Substitutions in a minibinder against an archaeal ArnR1-like protein

An isoleucine on one of the target's helices formed a hydrophobic hub in the binding site, where side chains from separate helices of the starting binder converged. The target was an ArnR1-like winged helix-turn-helix domain-containing protein from unclassified Archaea, and the binder was a helical miniprotein of 79 residues. Every structure and every effect on binding described here was predicted by computation, not measured.

Target sequence: MDSSLEQVLGDDEINNLIITVLSDMNAMIIFNQISNSSINSEKVYFYISDAVTKKDYEAGLNKLVKLGMIRLEQDEISLTYKAIQVGNYIRNNL

Starting binder sequence: DSKKIELLKEVLDNLKEILEKSDIPEVKEVLEKIEEIEKIAEETGDAEIVMKKFIPILKEIVDAILIVKKEEVKKKKKQ

Predicted starting complex, target first:
């Protein structure tokens, strides 16, 4: 259950997550808007509402929750340790 | 691994289809980079090589897609 909270991902696992997010355009756009700090879900939607419908936004958000990339608690979005590792990998391979 | 490269090719094809719609120069530049990566995917069949080329341009790709999607929304409102 909680053992994955500190799990360090290998390169192959990180690349699989990146590919999976990229295969869902709504998830990709949403993930691009999230920083290392928590952010209100309606604020994220506001920033991209000219590009996605609310329905598609909610579907993409749910995809990210299912992937374990974000936590959504009372309309606050935060990155998981899994997502932070993905972001660091991307930054380190620019 | 063969499944990973096939998923990447599918992602690349989908990105091309989306970005080909636009005449905006910044989007065309990203499309050219995607076409180069697609060629590498066909020539090598190696997901790791493809990912090394893909990762540095991810931000540009997202920015280009946002441009295209905003134009699509504007066109639908005019109809």
């Amino acid at each position: 259950m909680d053992s994955s909270l500190e799990q360090v991902l290998g390169d192959d696992e990180i690349n699989n997550l990146i590919i999976t997010v990229l295969s869902d355009m709504n998830a990709m756009i949403i993930f691009n808007q999230i920083s290392n700090s928590s952010i209100n879900s309606e604020k994220v939607y506001f920033y991209i509402s000219d590009a996605v419908t609310k329905k598609d936004y909610e579907a993409g958000l749910n995809k990210l929750v299912k992937l374990g990339m974000i936590r959504l608690e009372q309309d606050e979005i935060s990155l998981t340790y899994k997502a932070i590792q993905v972001g660091n990998y991307i930054r380190n391979n620019l | 691994d063969s499944k990973k490269i096939e998923l990447l090719k599918e992602v690349l094809d989908n990105l091309k289809e989306i970005l080909e719609k636009s005449d905006i120069p910044e989007v065309k530049e990203v499309l050219e980079k995607i076409e180069e990566i697609e060629k590498i995917a066909e020539e090598t069949g190696d997901a790791e090589i493809v990912m090394k080329k893909f990762i540095p341009i991810l931000k540009e790709i997202v920015d280009a897609i946002l441009i295209v999607k905003k134009e699509e929304v504007k066109k639908k409102k005019k109809q």

That isoleucine, target Ile19, lay along a largely nonpolar surface that continued through Leu22, Met25, Met28 and Ile29. The target's C-terminal residues and its loop around Asp50 completed the site. Each mutant was made from the baseline, meaning the best design up to that point, and compared with it.

(1) L7M and K69P were introduced into the starting design, and computed binding went down sharply. Binder Leu7, in helix 1, had rested on target Ile19, and binder Lys69, in helix 4, on target Ile29 and Ala51. The mutant could not be placed reliably on the target, so its contacts were unknown. Proline lacks the backbone hydrogen that a helix needs and may have distorted helix 4, although its effect was not separated from that of L7M.

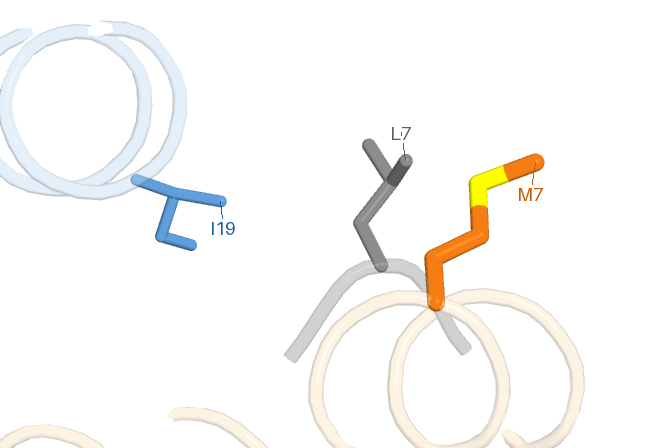
L7M beside target Ile19, with the mutant laid onto the baseline pose and the old side chain in gray, the new one in orange and the target in blue. The close-ups each come from a single predicted structure, whose polar contacts are dashed; the text follows the consensus of the predictions, so the two can differ.

(2) The pair M51F and K69V was predicted to be deleterious. Binder Met51, in helix 3, had fitted against target Asn15, Ile18 and Ile19. A rigid ring may have suited that space poorly, and valine at binder position 69 may have been too short to span target Ile29 and Ala51. No dependable model of the complex was available to check either idea.

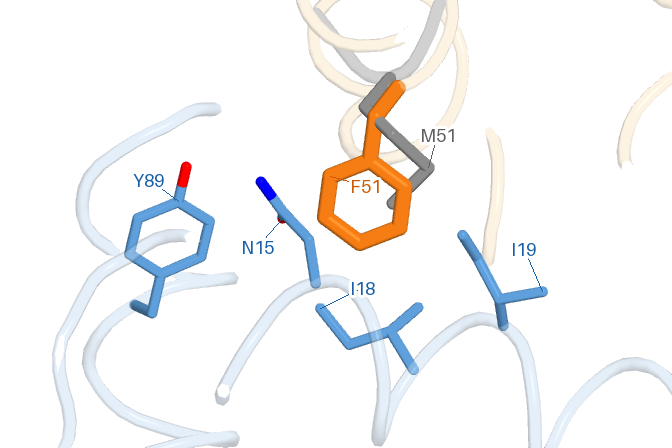
M51F laid onto the baseline pose, with target Asn15, Ile18, Ile19 and Tyr89.

(3) With P56A and K69Q, predicted binding was reduced. Binder Pro56 sat in the short link between helices 3 and 4, against target Leu94. Replacing it could have loosened that junction, while glutamine shortened the nonpolar stem that binder Lys69 had offered the target. The mutant's position on the target was uncertain.

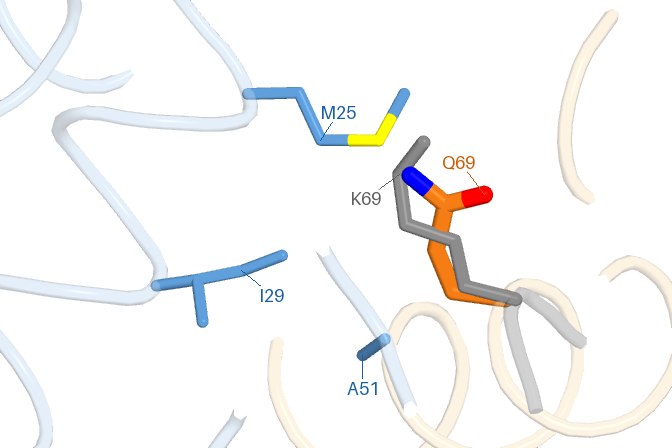
K69Q with target Met25, Ile29 and Ala51.

(4) Combining P56Q with K74E lowered computed binding. Binder Lys74, in helix 4, had no persistent partner on the target, so binder Pro56 was the more obvious loss. However, the added glutamate also made the binder less complementary in charge to an acidic target. Without a trustworthy bound structure, both explanations remained open.

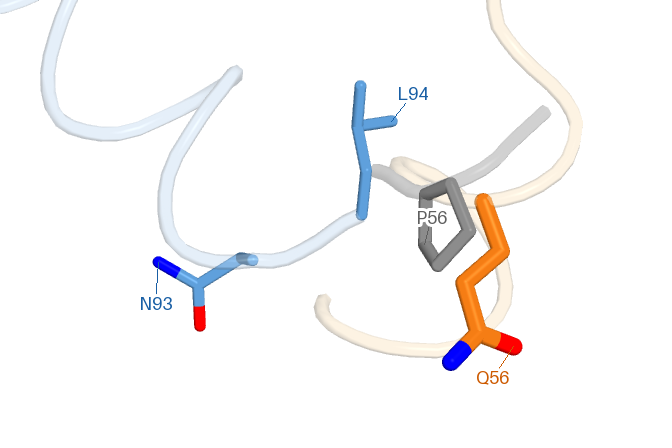
P56Q with target Asn93 and Leu94.

(5) P56I together with K69N was predicted to be damaging. Again no clear binding mode emerged. Isoleucine kept binder position 56 hydrophobic but could not restrain the backbone as proline does, and asparagine is short, polar and a weak helix former. Either change could have disturbed the way helix 4 met the target.

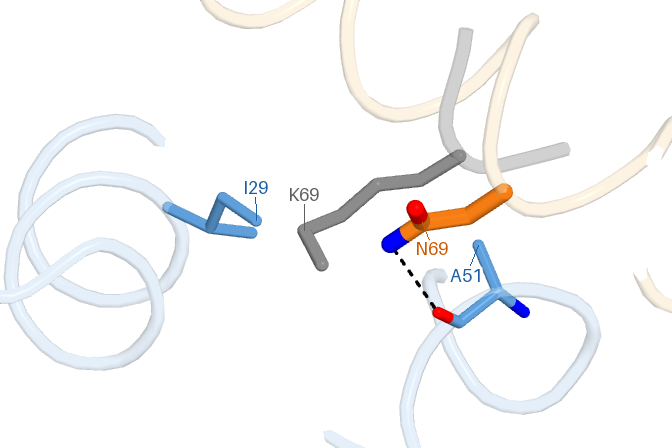
K69N with target Ile29 and Ala51.

(6) The next mutant carried L7I and F54E, and its computed binding went down. Binder Phe54, in helix 3, had covered target Leu22. Burying a carboxylate against leucine would be costly, which made F54E a plausible cause. The complex was too uncertain to confirm this or to show whether binder Ile7 still reached target Ile19.

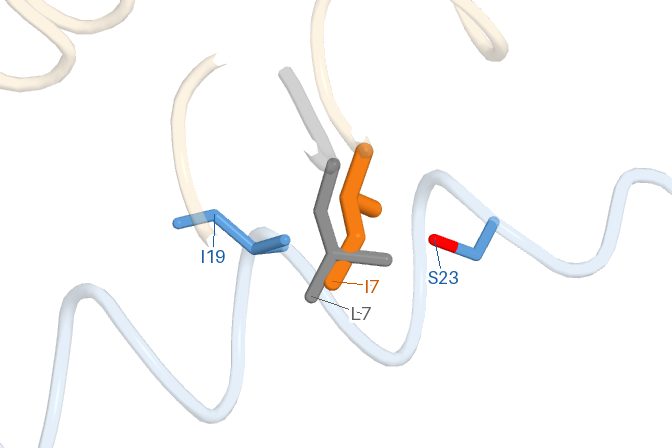
L7I with target Ile19 and Ser23.

(7) V11I and M51A jointly reduced predicted binding. Binder Val11, in helix 1, had touched target Ser23, and isoleucine added only one carbon there. Alanine removed most of the side chain that had covered target Asn15, Ile18 and Ile19 and may have left a gap, though the new contacts could not be assigned. The starting design remained the baseline.

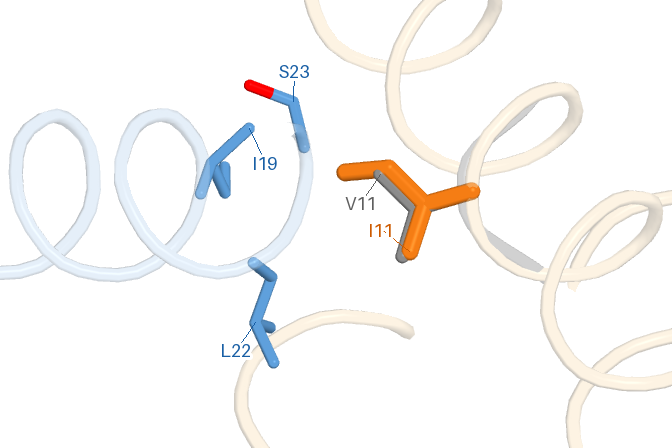
V11I with target Ile19, Leu22 and Ser23.

(8) When L7Q was combined with V73R, computed binding went up sharply. Binder Val73, in helix 4, had simply leaned on target Asp50. Arginine lay against target Asp50 and Ala51 and formed hydrogen bonds to the backbone of target Ser49 and Val52. Loops often leave carbonyl groups free, and the long arginine side chain is well suited to reach them. Binder Gln7 only grazed target Ile19, so V73R seemed the likelier source of the gain, although it was not tested alone. Both substitutions entered the baseline.

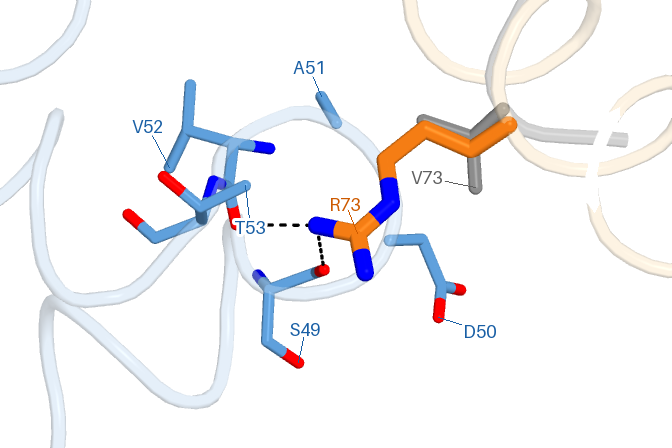
V73R with target Ser49, Asp50, Ala51, Val52 and Thr53.

(9) L15V with L66I was predicted to be neutral. Binder Leu15, in helix 1, had only brushed target Met25 and Met28, whereas valine settled against Met25. In helix 4, binder Ile66 met target Ile29 as leucine had. Elsewhere, binder Leu58 and Lys69 gained contact with target Met28 and Ile29, respectively, while binder Met51 lost target Ile18. These small shifts may have offset one another, and neither substitution was kept.

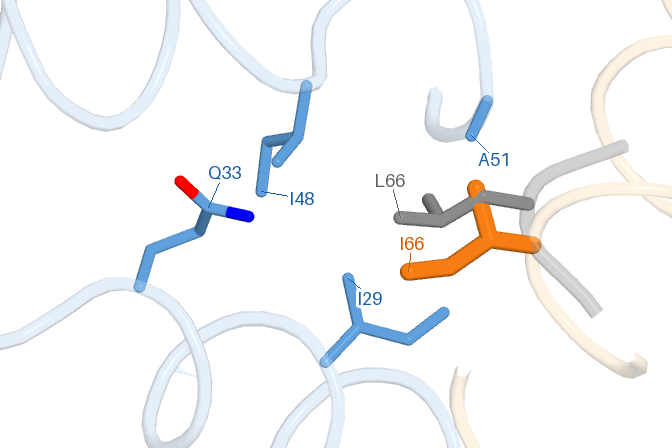
L66I with target Ile29, Gln33, Ile48 and Ala51.

(10) V11I and L58I together improved predicted binding. In the baseline, binder Val11 touched target Leu22 and Ser23, and isoleucine kept both while extending to Ile19. Binder Ile58, in helix 4, stayed on target Leu22, and binder Leu66 gained target Ile48. Fuller coverage of the nonpolar surface was a reasonable explanation, and the pair was carried forward. The result also suggested that M51A had been the liability in mutant 7, although the backgrounds differed.

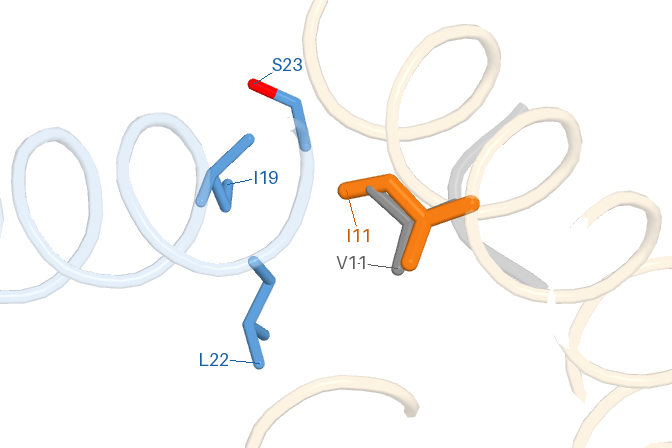
V11I with target Ile19, Leu22 and Ser23.

(11) The combination of L15Q and M51I was predicted to be beneficial. The contacts did not clearly explain why. Binder position 15 remained marginal, with glutamine skimming target Leu22 and Met28, and binder Ile51 met target Asn15, Ile18 and Ile19 just as methionine had. Binder Leu66 gained target Ala51, but binder Glu48 came close to the similarly charged target Asp11. Isoleucine may have filled the space with less flexibility to lose, or glutamine may have suited the rim of the interface. This mutant became the baseline.

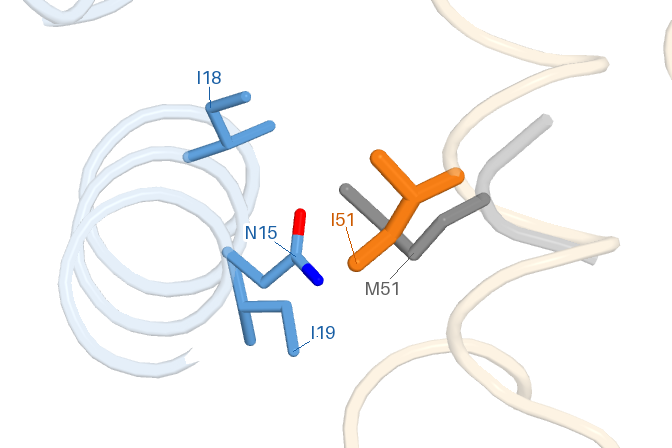
M51I with target Asn15, Ile18 and Ile19.

(12) With L66Y and R73Y, predicted binding was greatly reduced. Binder Tyr66 kept the contacts with target Ile29, Ile48 and Ala51 and added hydrogen bonds to target Asp50 and the backbone of Tyr47. Binder Tyr73 lay on target Asp50, Ala51 and Thr53 but lacked arginine's bonds to the backbone of Ser49 and Val52. Binder Ile51 and Pro56 also lost target Ile18 and Leu94, respectively. The new hydrogen bonds apparently could not make up for these losses, and the mutant was set aside.

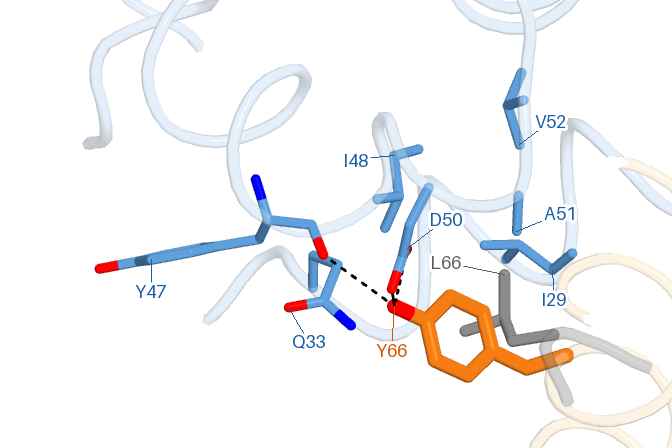
L66Y with nearby target residues, including Ile29, Tyr47, Ile48, Asp50 and Ala51.

(13) Q7F plus I58T was predicted to be severely damaging. Binder Phe7 kept target Ile19 and reached Ser23, but binder Ile11 lost its own contact with Ile19. Where binder Ile58 had sat against target Leu22, threonine made only glancing contact with Leu22 and Met28. A smaller, polar residue probably fitted this hydrophobic patch poorly, and the ring may also have displaced its neighbor. The baseline was retained.

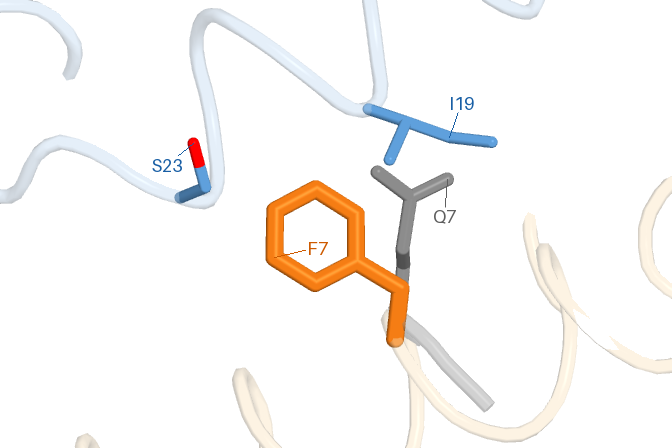
Q7F with target Ile19 and Ser23.

(14) After the substitutions K4I and K52N, computed binding went down. Binder Lys4, in helix 1, had formed a salt bridge with target Asp12 while lying against Ile19. Isoleucine could not pair with the acid and scarcely reached target Asn16 and Ile19. In helix 3, binder Lys52 had rested on target Asn93, whereas asparagine only brushed Tyr89 and Asn93. Binder Ile51 also lost target Ile18. The loss of reach and positive charge probably outweighed any relief from binder Glu48 moving away from target Asp11.

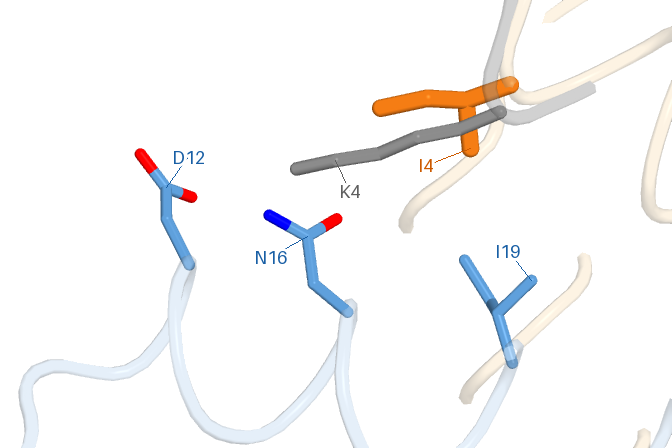
K4I with target Asp12, Asn16 and Ile19.

(15) I51F and I55F, both in helix 3, were together predicted to be deleterious. Binder Phe51 retained target Asn15, Ile18 and Ile19, and binder Phe55 added target Ile18 to the existing contacts with Tyr89, Ile90 and Asn93. However, binder Leu8 came away from target Ile19, and binder Glu48 from target Asp11. The rings may have propped the surfaces apart, a reading consistent with mutant 2, which also carried Phe51.

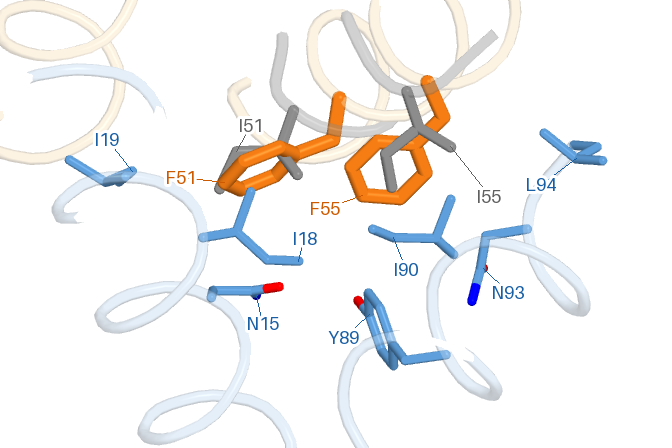
I51F and I55F with target Asn15, Ile18, Ile19, Tyr89, Ile90, Asn93 and Leu94.

(16) V62M and L66F, both in helix 4, sent computed binding steeply down. Binder Met62 kept target Met28 and Asn32, and binder Phe66 kept target Ile48 and Ala51, but both positions lost target Ile29. Binder Ile58 also left target Leu22, and the salt bridge from binder Lys70 to target Asp50 disappeared. Losses spread along the helix suggested that the larger side chains had shifted it.

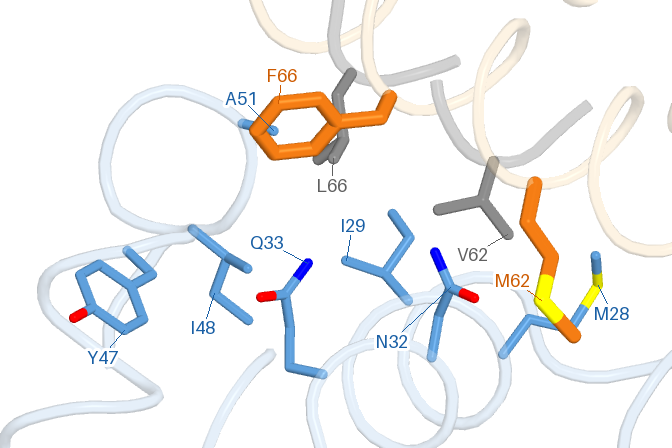
V62M and L66F with nearby target residues, including Met28, Ile29, Asn32, Ile48 and Ala51.

(17) In the mutant with K52P and R73Q, predicted binding was reduced. Binder Gln73 touched target Asp50 and Ala51 but did not reproduce arginine's hydrogen bonds to the loop backbone, echoing the tyrosine in mutant 12. Binder Pro52 hardly reached target Asn93 and may have bent helix 3, since binder Ile51 and Glu48 drew away from target Ile18 and Asp11, respectively. Either substitution could have accounted for the decline.

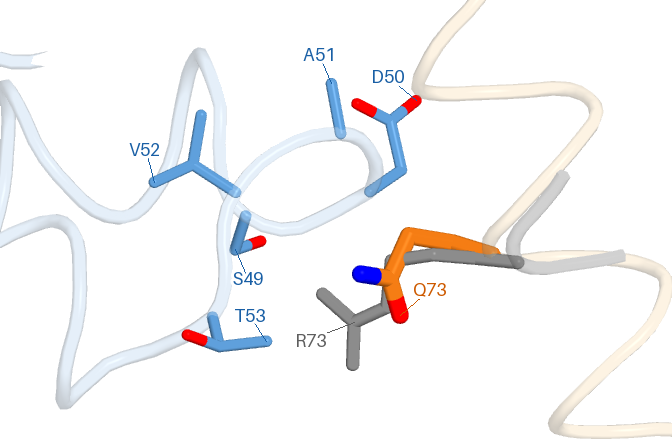
R73Q with target Ser49, Asp50, Ala51, Val52 and Thr53.

(18) K4L paired with I11M was predicted to be damaging. Binder Leu4 lay against target Asn16 and Ile19 but gave up the salt bridge to Asp12, as isoleucine had in mutant 14. Binder Met11 kept target Leu22 and Ser23, but both it and binder Gln7 lost target Ile19. New contacts from binder Gln15 to target Met25 and from binder Lys69 to target Ile29 apparently did not compensate.

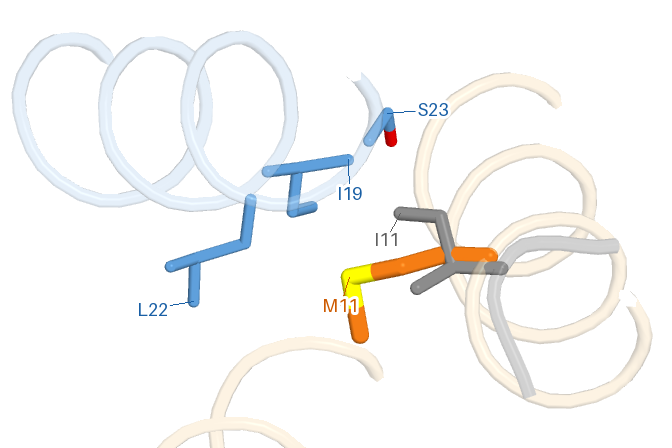
I11M with target Ile19, Leu22 and Ser23.

The best design overall was mutant 11, which carried L7Q, V11I, L15Q, M51I, L58I and V73R. Its predicted binding was greatly improved over that of the starting design, and its interface was modelled with confidence.

Final binder sequence: DSKKIEQLKEILDNQKEILEKSDIPEVKEVLEKIEEIEKIAEETGDAEIVIKKFIPIIKEIVDAILIVKKEERKKKKKQ

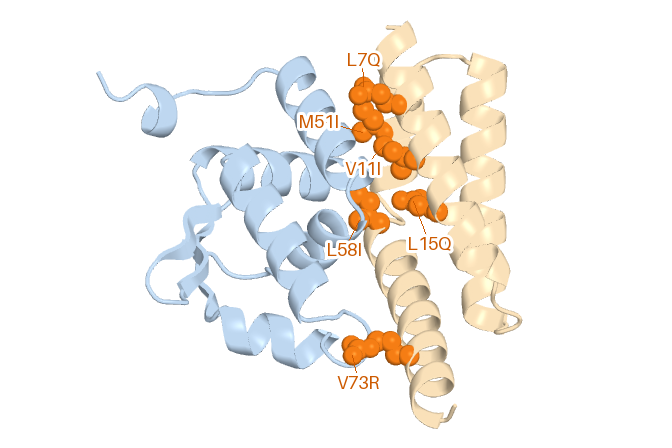
The whole final complex, with the target in pale blue, the binder in pale orange and the side chains that differ from the start as orange spheres.

The predictions favored a mostly aliphatic binding face with positive charges at its ends, although the pairing of substitutions left each individual preference an inference. Binder Leu8, Ile11 and Ile51 surrounded target Ile19, binder Phe54 and Ile58 covered target Leu22, and binder Val62 and Leu66 met target Ile29. Binder Ile55 and Pro56 engaged the target's C-terminal residues. At one end, the favored design paired binder Lys4 with target Asp12. At the other, it paired binder Lys70 with target Asp50 and used binder Arg73 to hydrogen-bond to the backbone of target Ser49 and Val52. Glutamine was accommodated at the more peripheral binder positions 7 and 15.

The predictions disfavored mutants that put aromatic rings at binder positions 7, 51, 55, 66 or 73, or methionine at 11 or 62, even when new contacts appeared. They also argued against polar residues at binder positions 54 and 58, alanine at 51, proline within the contacting helices, and replacement of binder Lys4, Pro56, Lys69 or Arg73.